The target is an OsmC-like protein from Brevibacillus: MQFTQMNQNLQTTLPYGNLTISSDRQQGFKPIDLLVSAIAGCSQIVFTRILEKKRISYNSLTLHVDAVQSENAPNPLTKISLIYTITGSDLVQEKLDKALRLVPPNCTIIQSLHPNTEVVEQVIISKA

The starting binder is a nanobody of 122 residues: EVQLLESGGGLVQPGGSLRLSCAASGFTFKENFMSWVRQAPGKGPEWVSGIMFKSGNTYYADSVKGRFTISRDNSKNTLYLQMNSLRAEDTAVYYCAKEGGKKSAELGSLYRGQGTLVTVSS

The two are predicted to dock like this:
Amino acid sequence: MQFTQMNQNLQTTLPYGNLTISSDRQQGFKPIDLLVSAIAGCSQIVFTRILEKKRISYNSLTLHVDAVQSENAPNPLTKISLIYTITGSDLVQEKLDKALRLVPPNCTIIQSLHPNTEVVEQVIISKA
Amino acid sequence: EVQLLESGGGLVQPGGSLRLSCAASGFTFKENFMSWVRQAPGKGPEWVSGIMFKSGNTYYADSVKGRFTISRDNSKNTLYLQMNSLRAEDTAVYYCAKEGGKKSAELGSLYRGQGTLVTVSS
Repeated sequence: MQFTQMNQNLQTTLPYGNLTISSDRQQGFKPIDLLVSAIAGCSQIVFTRILEKKRISYNSLTLHVDAVQSENAPNPLTKISLIYTITGSDLVQEKLDKALRLVPPNCTIIQSLHPNTEVVEQVIISKA
Repeated sequence: EVQLLESGGGLVQPGGSLRLSCAASGFTFKENFMSWVRQAPGKGPEWVSGIMFKSGNTYYADSVKGRFTISRDNSKNTLYLQMNSLRAEDTAVYYCAKEGGKKSAELGSLYRGQGTLVTVSS
């Protein structure tokens, strides 16, 4: 991968498209937002793969994420809470909880985080 | 150590209202997703409601949606549940719950208090 600096920002072309990284959210994606998005994406990919293997059908899946950075410079990520809301006609909470429990050990990005970074995941059955 | 103390339970008539409180200590309350869980006599635990700590997003079980409102006051380390339009099936011990800390191979366990009894008389 090659990244080029332009106007104090970092730019690259990835297979899906162009990426601009900036300390200013109006000029590009902040690094912390990319990290949080990578965690969320990896979690969702792994979770939906496990649901498919367990033959658990669902209509919709939404992920809400809150993240905490240390107040001490350089302000590393110390906690991330991932809350899924899921809809479907035959969902069983216990089966969903067991499936979600398999996500952290099988998620490359979660396993790449500092061991002290707290990762908490929950799934809530909801009506659309 | 994590401490959760529920209060505000009692006896109420159908259609009535109660407000539950949960005093939290021993952890950073403002950085934790918090929940209410209830257990009716002879039944397993039922998750009721949850609230996110930064976004403030709220979540409800279908059985209580529209009747119950979860809220939090991070300055007082306190979680609340406003219960309106109470029904006999809402009779249960209500627990304030915190998700456990990170374990990379496991979901966190729920930390909960002793609970507060809500009885809705028919």

The site centers on target strands that carry His64 to Val68, Lys79 to Thr85, and Glu118 to Ile124, with helices and loops alongside. The binder's CDR1 and CDR2 loops mainly cover the first two stretches, while CDR3 reaches the third and the helical Arg101. Numbering runs sequentially along each chain and follows no antibody scheme. All structures and binding outcomes here are predicted, not measured. Each round alters the incumbent, the best design so far.

## Round 1: Glu99Arg

Glu99, in the binder's CDR3, rests against target Val120. With Glu99Arg, predicted binding is essentially unchanged, and the incumbent stays. Arginine only grazes Val120. That a charge reversal is tolerated suggests that charge here matters little in this pose.

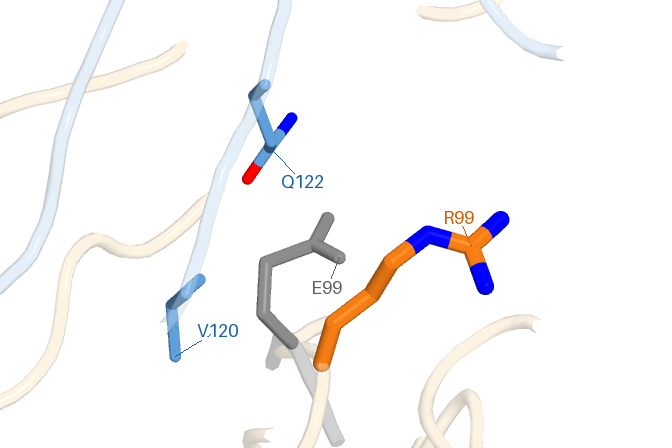
Glu99Arg is shown near target Val120 and Gln122, with the old side chain gray, the new one orange and target residues blue. Each close-up shows one of several predicted models, with close polar atoms joined by dashes; a bond that most other predictions lack is treated as absent in the text.

## Round 2: Met52Leu

Met52, in CDR2, lies across target His64, Val65, Asp66 and Ile83. Our model suggests that Met52Leu has little effect on recognition, so methionine remains. Leucine keeps only the Asp66 contact, and binder Tyr59 loses its packing against target Ile83 and Ile124. The contacts do not explain why these losses are tolerated.

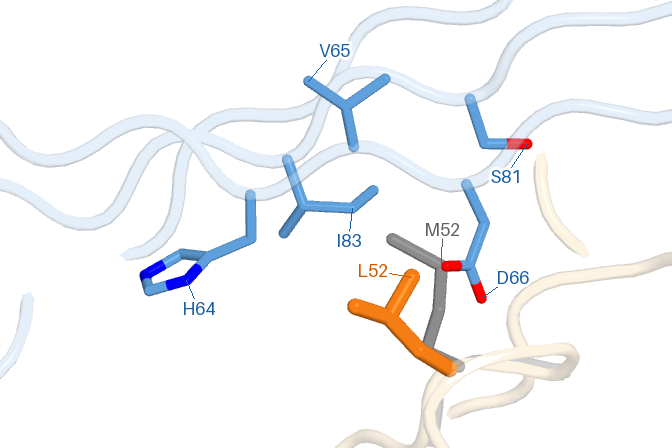
Met52Leu is shown with target His64, Val65, Asp66, Ser81 and Ile83.

## Round 3: Glu99Phe

This change puts an aromatic ring in place of the glutamate beside target Val120. The Glu99Phe variant is predicted to bind about as strongly as the incumbent and is set aside. The ring merely brushes target Val120 and Gln122, probably burying too little surface to help.

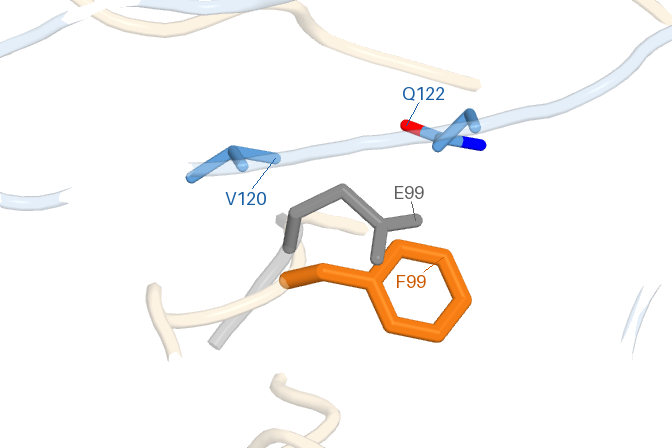
Glu99Phe is shown beside target Val120 and Gln122.

## Round 4: Phe53Tyr

Phe53, in CDR2, sits against target Asp66, Val68 and Ser81. Introducing Phe53Tyr is expected to leave binding much as it is, and phenylalanine stays. Tyrosine preserves the packing and adds hydrogen bonds with Asp66 and Ser81. These may only repay the cost of taking polar groups out of water.

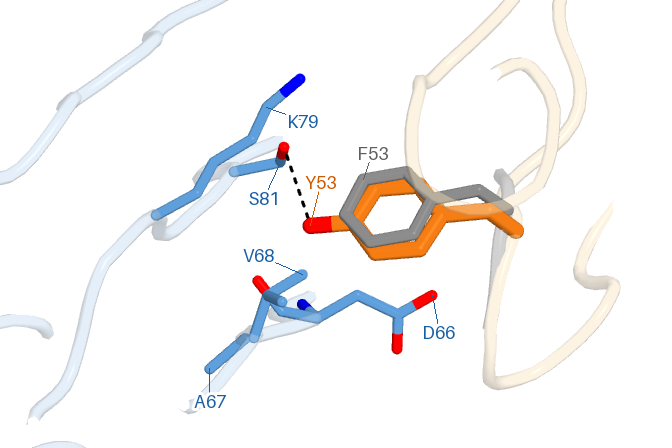
Phe53Tyr is shown among target Asp66, Ala67, Val68, Lys79 and Ser81.

## Round 5: Phe53Met

The same ring, over target Asp66, Val68 and Ser81, now gives way to a flexible chain. Phe53Met, as modeled, appears to impair binding and is dropped. The variant cannot be placed reliably on the target, so its contacts are unknown. Since tyrosine is tolerated, a flat, rigid ring may be what this position needs.

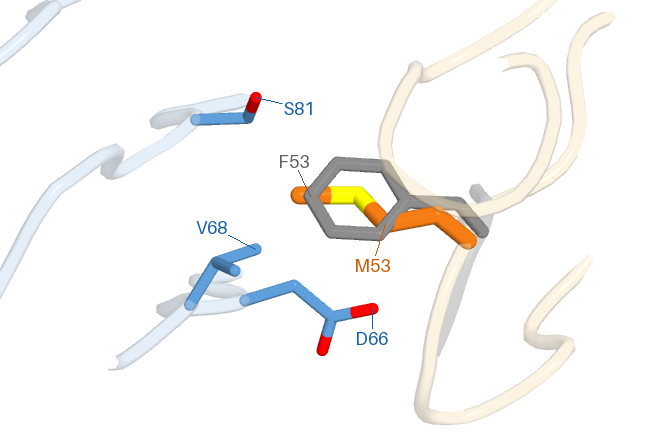
Phe53Met is shown with target Asp66, Val68 and Ser81.

## Round 6: Glu106Gly

Glu106, in CDR3, makes only glancing contact with target Arg101. With Glu106Gly, predicted binding improves, and the variant becomes the incumbent. The backbone of Gly106 hydrogen-bonds to the backbone of target Glu121 and also to Gln122, although binder Phe33 loses its contact with Gln122. Glycine's small size and conformational freedom probably let the loop settle along the target strand.

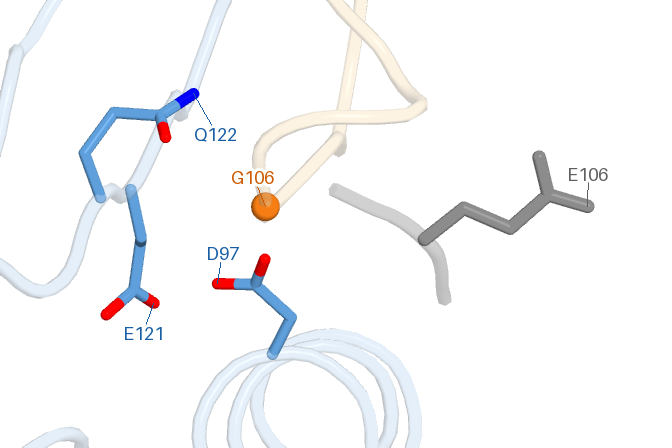
Glu106Gly is shown near target Asp97, Glu121 and Gln122, with the old binder superimposed on the new pose.

## Round 7: Glu99Thr

In the new incumbent, binder Glu99 forms a salt bridge with target Lys79 and a hydrogen bond with Ser81, while still touching Val120. Our model suggests that Glu99Thr hinders recognition, so it is not kept. Threonine packs against target Val120 and Gln122 but makes neither polar contact. Elsewhere, binder Lys103 loses a bond to target His114, and binder Ala105 meets target Arg101. The lost salt bridge is the likely cost, as the earlier arginine and phenylalanine changes had no such bridge to break.

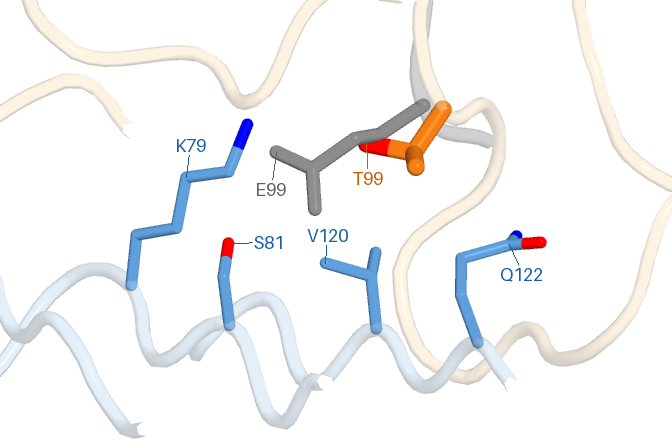
Glu99Thr is shown with target Lys79, Ser81, Val120 and Gln122.

## Round 8: Glu31Gly

Glu31, in CDR1, leans on target Val68, and its backbone hydrogen-bonds to target Lys79. The Glu31Gly variant is predicted to bind less strongly than the incumbent and is discarded. Glycine scarcely reaches either partner. Removing the side chain probably uncovers Val68 and loosens the backbone that holds Lys79.

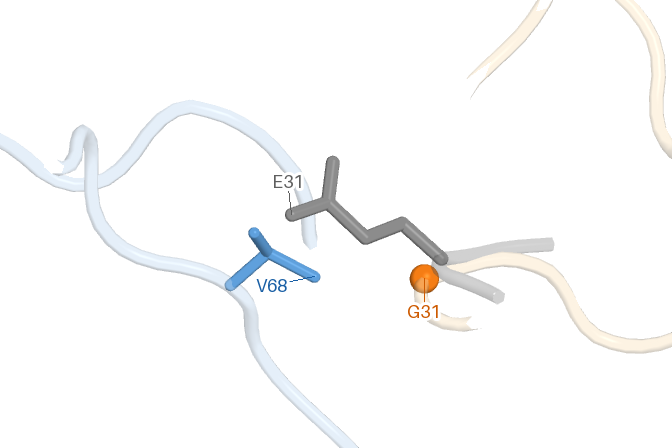
Glu31Gly is shown beside target Val68.

## Round 9: Ala105Gly

Ala105, in CDR3, nestles among target Leu100, Pro104 and Glu121. Introducing Ala105Gly is expected to lower binding, so alanine stays. Glycine makes only faint contact with target Arg101 and Glu121. The methyl group seems to fill a small hollow, and added flexibility evidently does not make up for its loss.

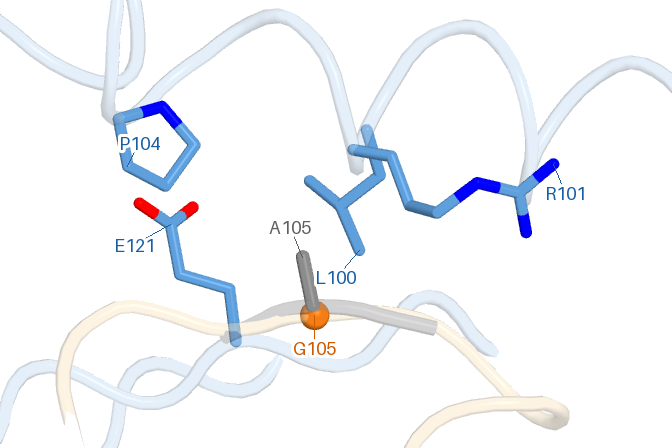
Ala105Gly is shown among target Leu100, Arg101, Pro104 and Glu121.

## Round 10: Asn57Ile/Lys103Arg

Asn57, in CDR2, hydrogen-bonds to target His64. Lys103, in CDR3, lies against target Ile110 and Val119 and bonds to the backbone of His114, Pro115 and Thr117. Modeled together, the changes Asn57Ile/Lys103Arg appear to enhance binding, and both are carried forward.

Ile57 packs against His64, while Arg103 keeps the lysine's packing and bonds to the backbone of Ile110, His114 and Thr117. Binder Ser55 gains a hydrogen bond to target Asp66 and binder Ala105 a contact with target Arg101, but binder Tyr59 stops packing against target His64 and Thr85. Isoleucine may cover the histidine ring well, and arginine's broad tip suits a cluster of backbone carbonyls, but neither change can be credited alone.

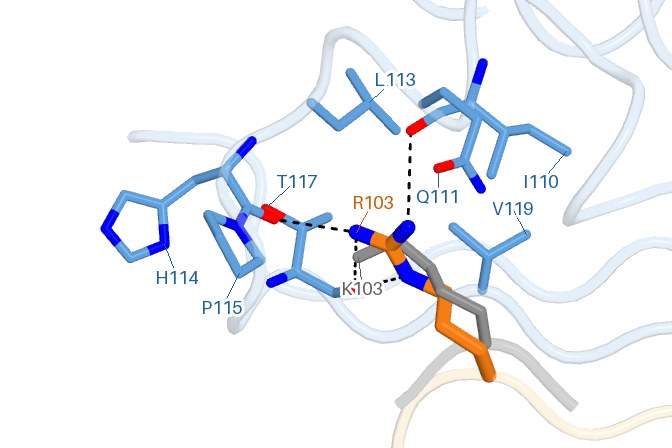
Lys103Arg is shown with target residues including Ile110, His114, Pro115, Thr117 and Val119.

## Round 11: Phe33Tyr

Phe33, in CDR1, touches target Ile83. With Phe33Tyr, predicted binding is about level with the incumbent, which stands. Tyrosine retains Ile83 and also reaches target Gln122. The shared ring probably does the useful work, with the hydroxyl adding little.

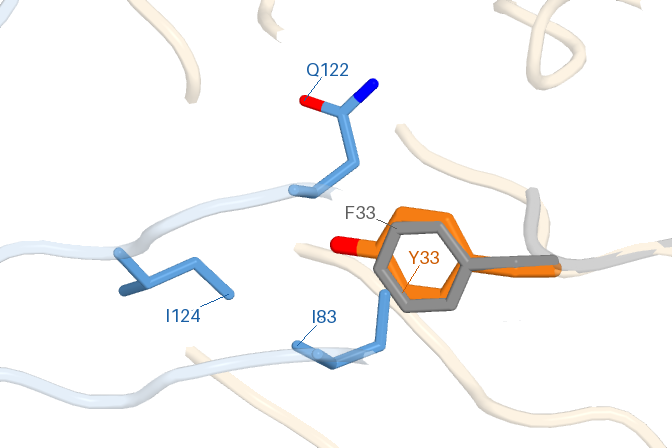
Phe33Tyr is shown near target Ile83, Gln122 and Ile124.

## Round 12: Met52Phe

Binder Met52 now spans target His64, Val65, Asp66, Ser81 and Ile83. Our model suggests that Met52Phe hinders recognition, and methionine is retained. Phenylalanine touches the same residues, so the contacts offer no explanation. Given the earlier tolerance of leucine, the ring may be too bulky or rigid here.

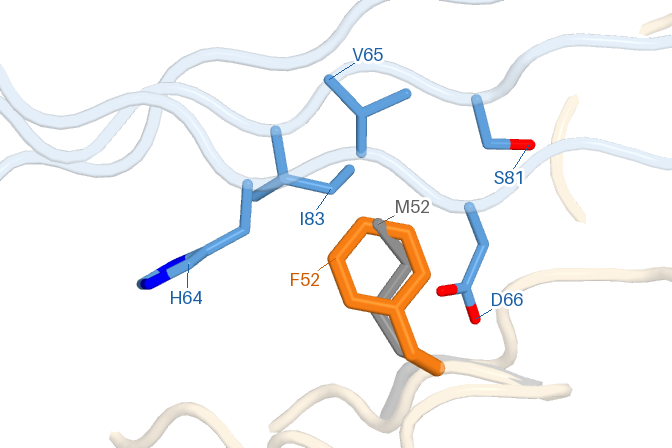
Met52Phe is shown with target His64, Val65, Asp66, Ser81 and Ile83.

## Round 13: Leu107Gln

Leu107, in CDR3, rests on target Gln93, and its backbone bonds to target Asp97, both helical residues. The Leu107Gln variant is predicted to bind more strongly than the incumbent and replaces it. Gln107 keeps those contacts, adding a hydrogen bond to Gln93 and another from its backbone to target Gln122. Binder Arg103 loses its bond to target Ile110. An amide probably suits this polar patch better than a hydrocarbon does.

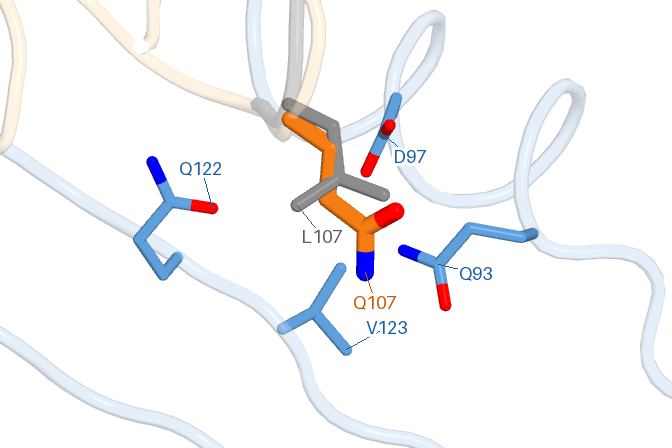
Leu107Gln is shown among target Gln93, Asp97, Gln122 and Val123.

## Round 14: Glu99Asp

Binder Glu99 still pairs with target Lys79, bonds to Ser81 and touches Val120. Introducing Glu99Asp is expected to raise binding, and the change is kept. Aspartate holds the salt bridge and the Val120 contact, though it loses the Ser81 bond and sits near the like charge of target Glu118. Binder Phe33 regains target Gln122, and the backbone of binder Lys102 bonds to Glu118. The shorter acid may let its neighbors draw closer while preserving the charge that threonine lacks.

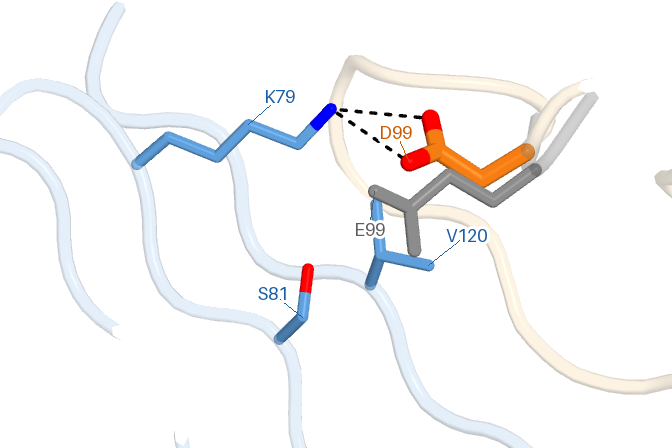
Glu99Asp is shown with target Lys79, Ser81 and Val120.

## Round 15: Tyr59Ser

Tyr59, in CDR2, hydrogen-bonds to target His64 and covers Ile83 and Ile124. In the model, Tyr59Ser appears to impair binding, so tyrosine stays. Serine retains only Ile124, and binder Met52, Arg103 and Ala105 lose contact with target Ser81, Ile110 and Glu121, respectively. The large ring probably both buries nonpolar surface and steadies the wider interface.

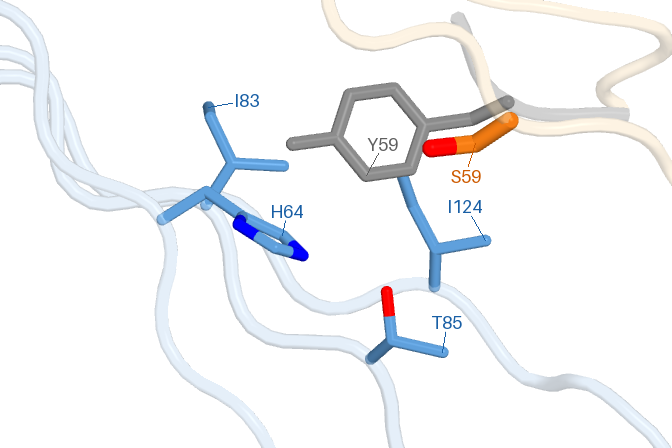
Tyr59Ser is shown near target His64, Ile83, Thr85 and Ile124.

The best design overall carries Asn57Ile/Glu99Asp/Lys103Arg/Glu106Gly/Leu107Gln. It ranks far above the start in predicted binding, and its interface is modeled with confidence.

Its sequence is: EVQLLESGGGLVQPGGSLRLSCAASGFTFKENFMSWVRQAPGKGPEWVSGIMFKSGITYYADSVKGRFTISRDNSKNTLYLQMNSLRAEDTAVYYCAKDGGKRSAGQGSLYRGQGTLVTVSS

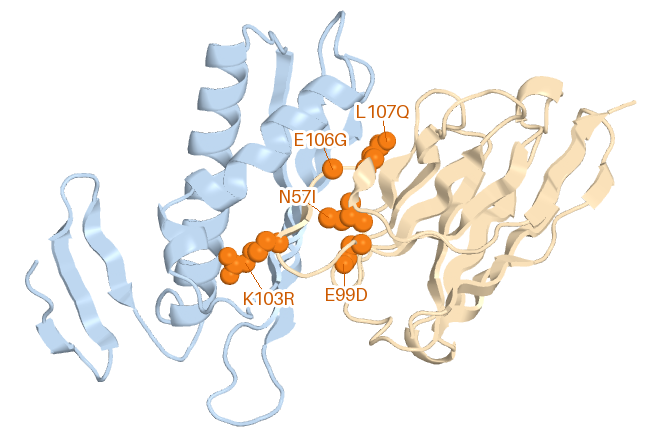
The whole final complex is shown with the target pale blue, the binder pale orange and side chains that differ from the start as orange spheres.

Over the target strands bearing His64, Val68 and Ile83, the predictions favor a binder with aromatic rings at 33, 53 and 59, methionine or leucine at 52, and a side chain at 31 that reaches Val68, as glutamate does. In CDR3 they favor a backbone that pairs with target Val119 and Glu121, with glycine at 106 and a methyl group at 105. With the loop so placed, position 99 is best as an acid facing target Lys79, preferably aspartate, and 107 as glutamine beside target Gln93. Isoleucine at 57 and arginine at 103 are supported only as a pair.

The predictions give no reward for extra hydroxyls at 33 or 53. They argue against glycine at 31 or 105, phenylalanine at 52, methionine at 53, serine at 59, and giving up the salt bridge at 99 once it has formed.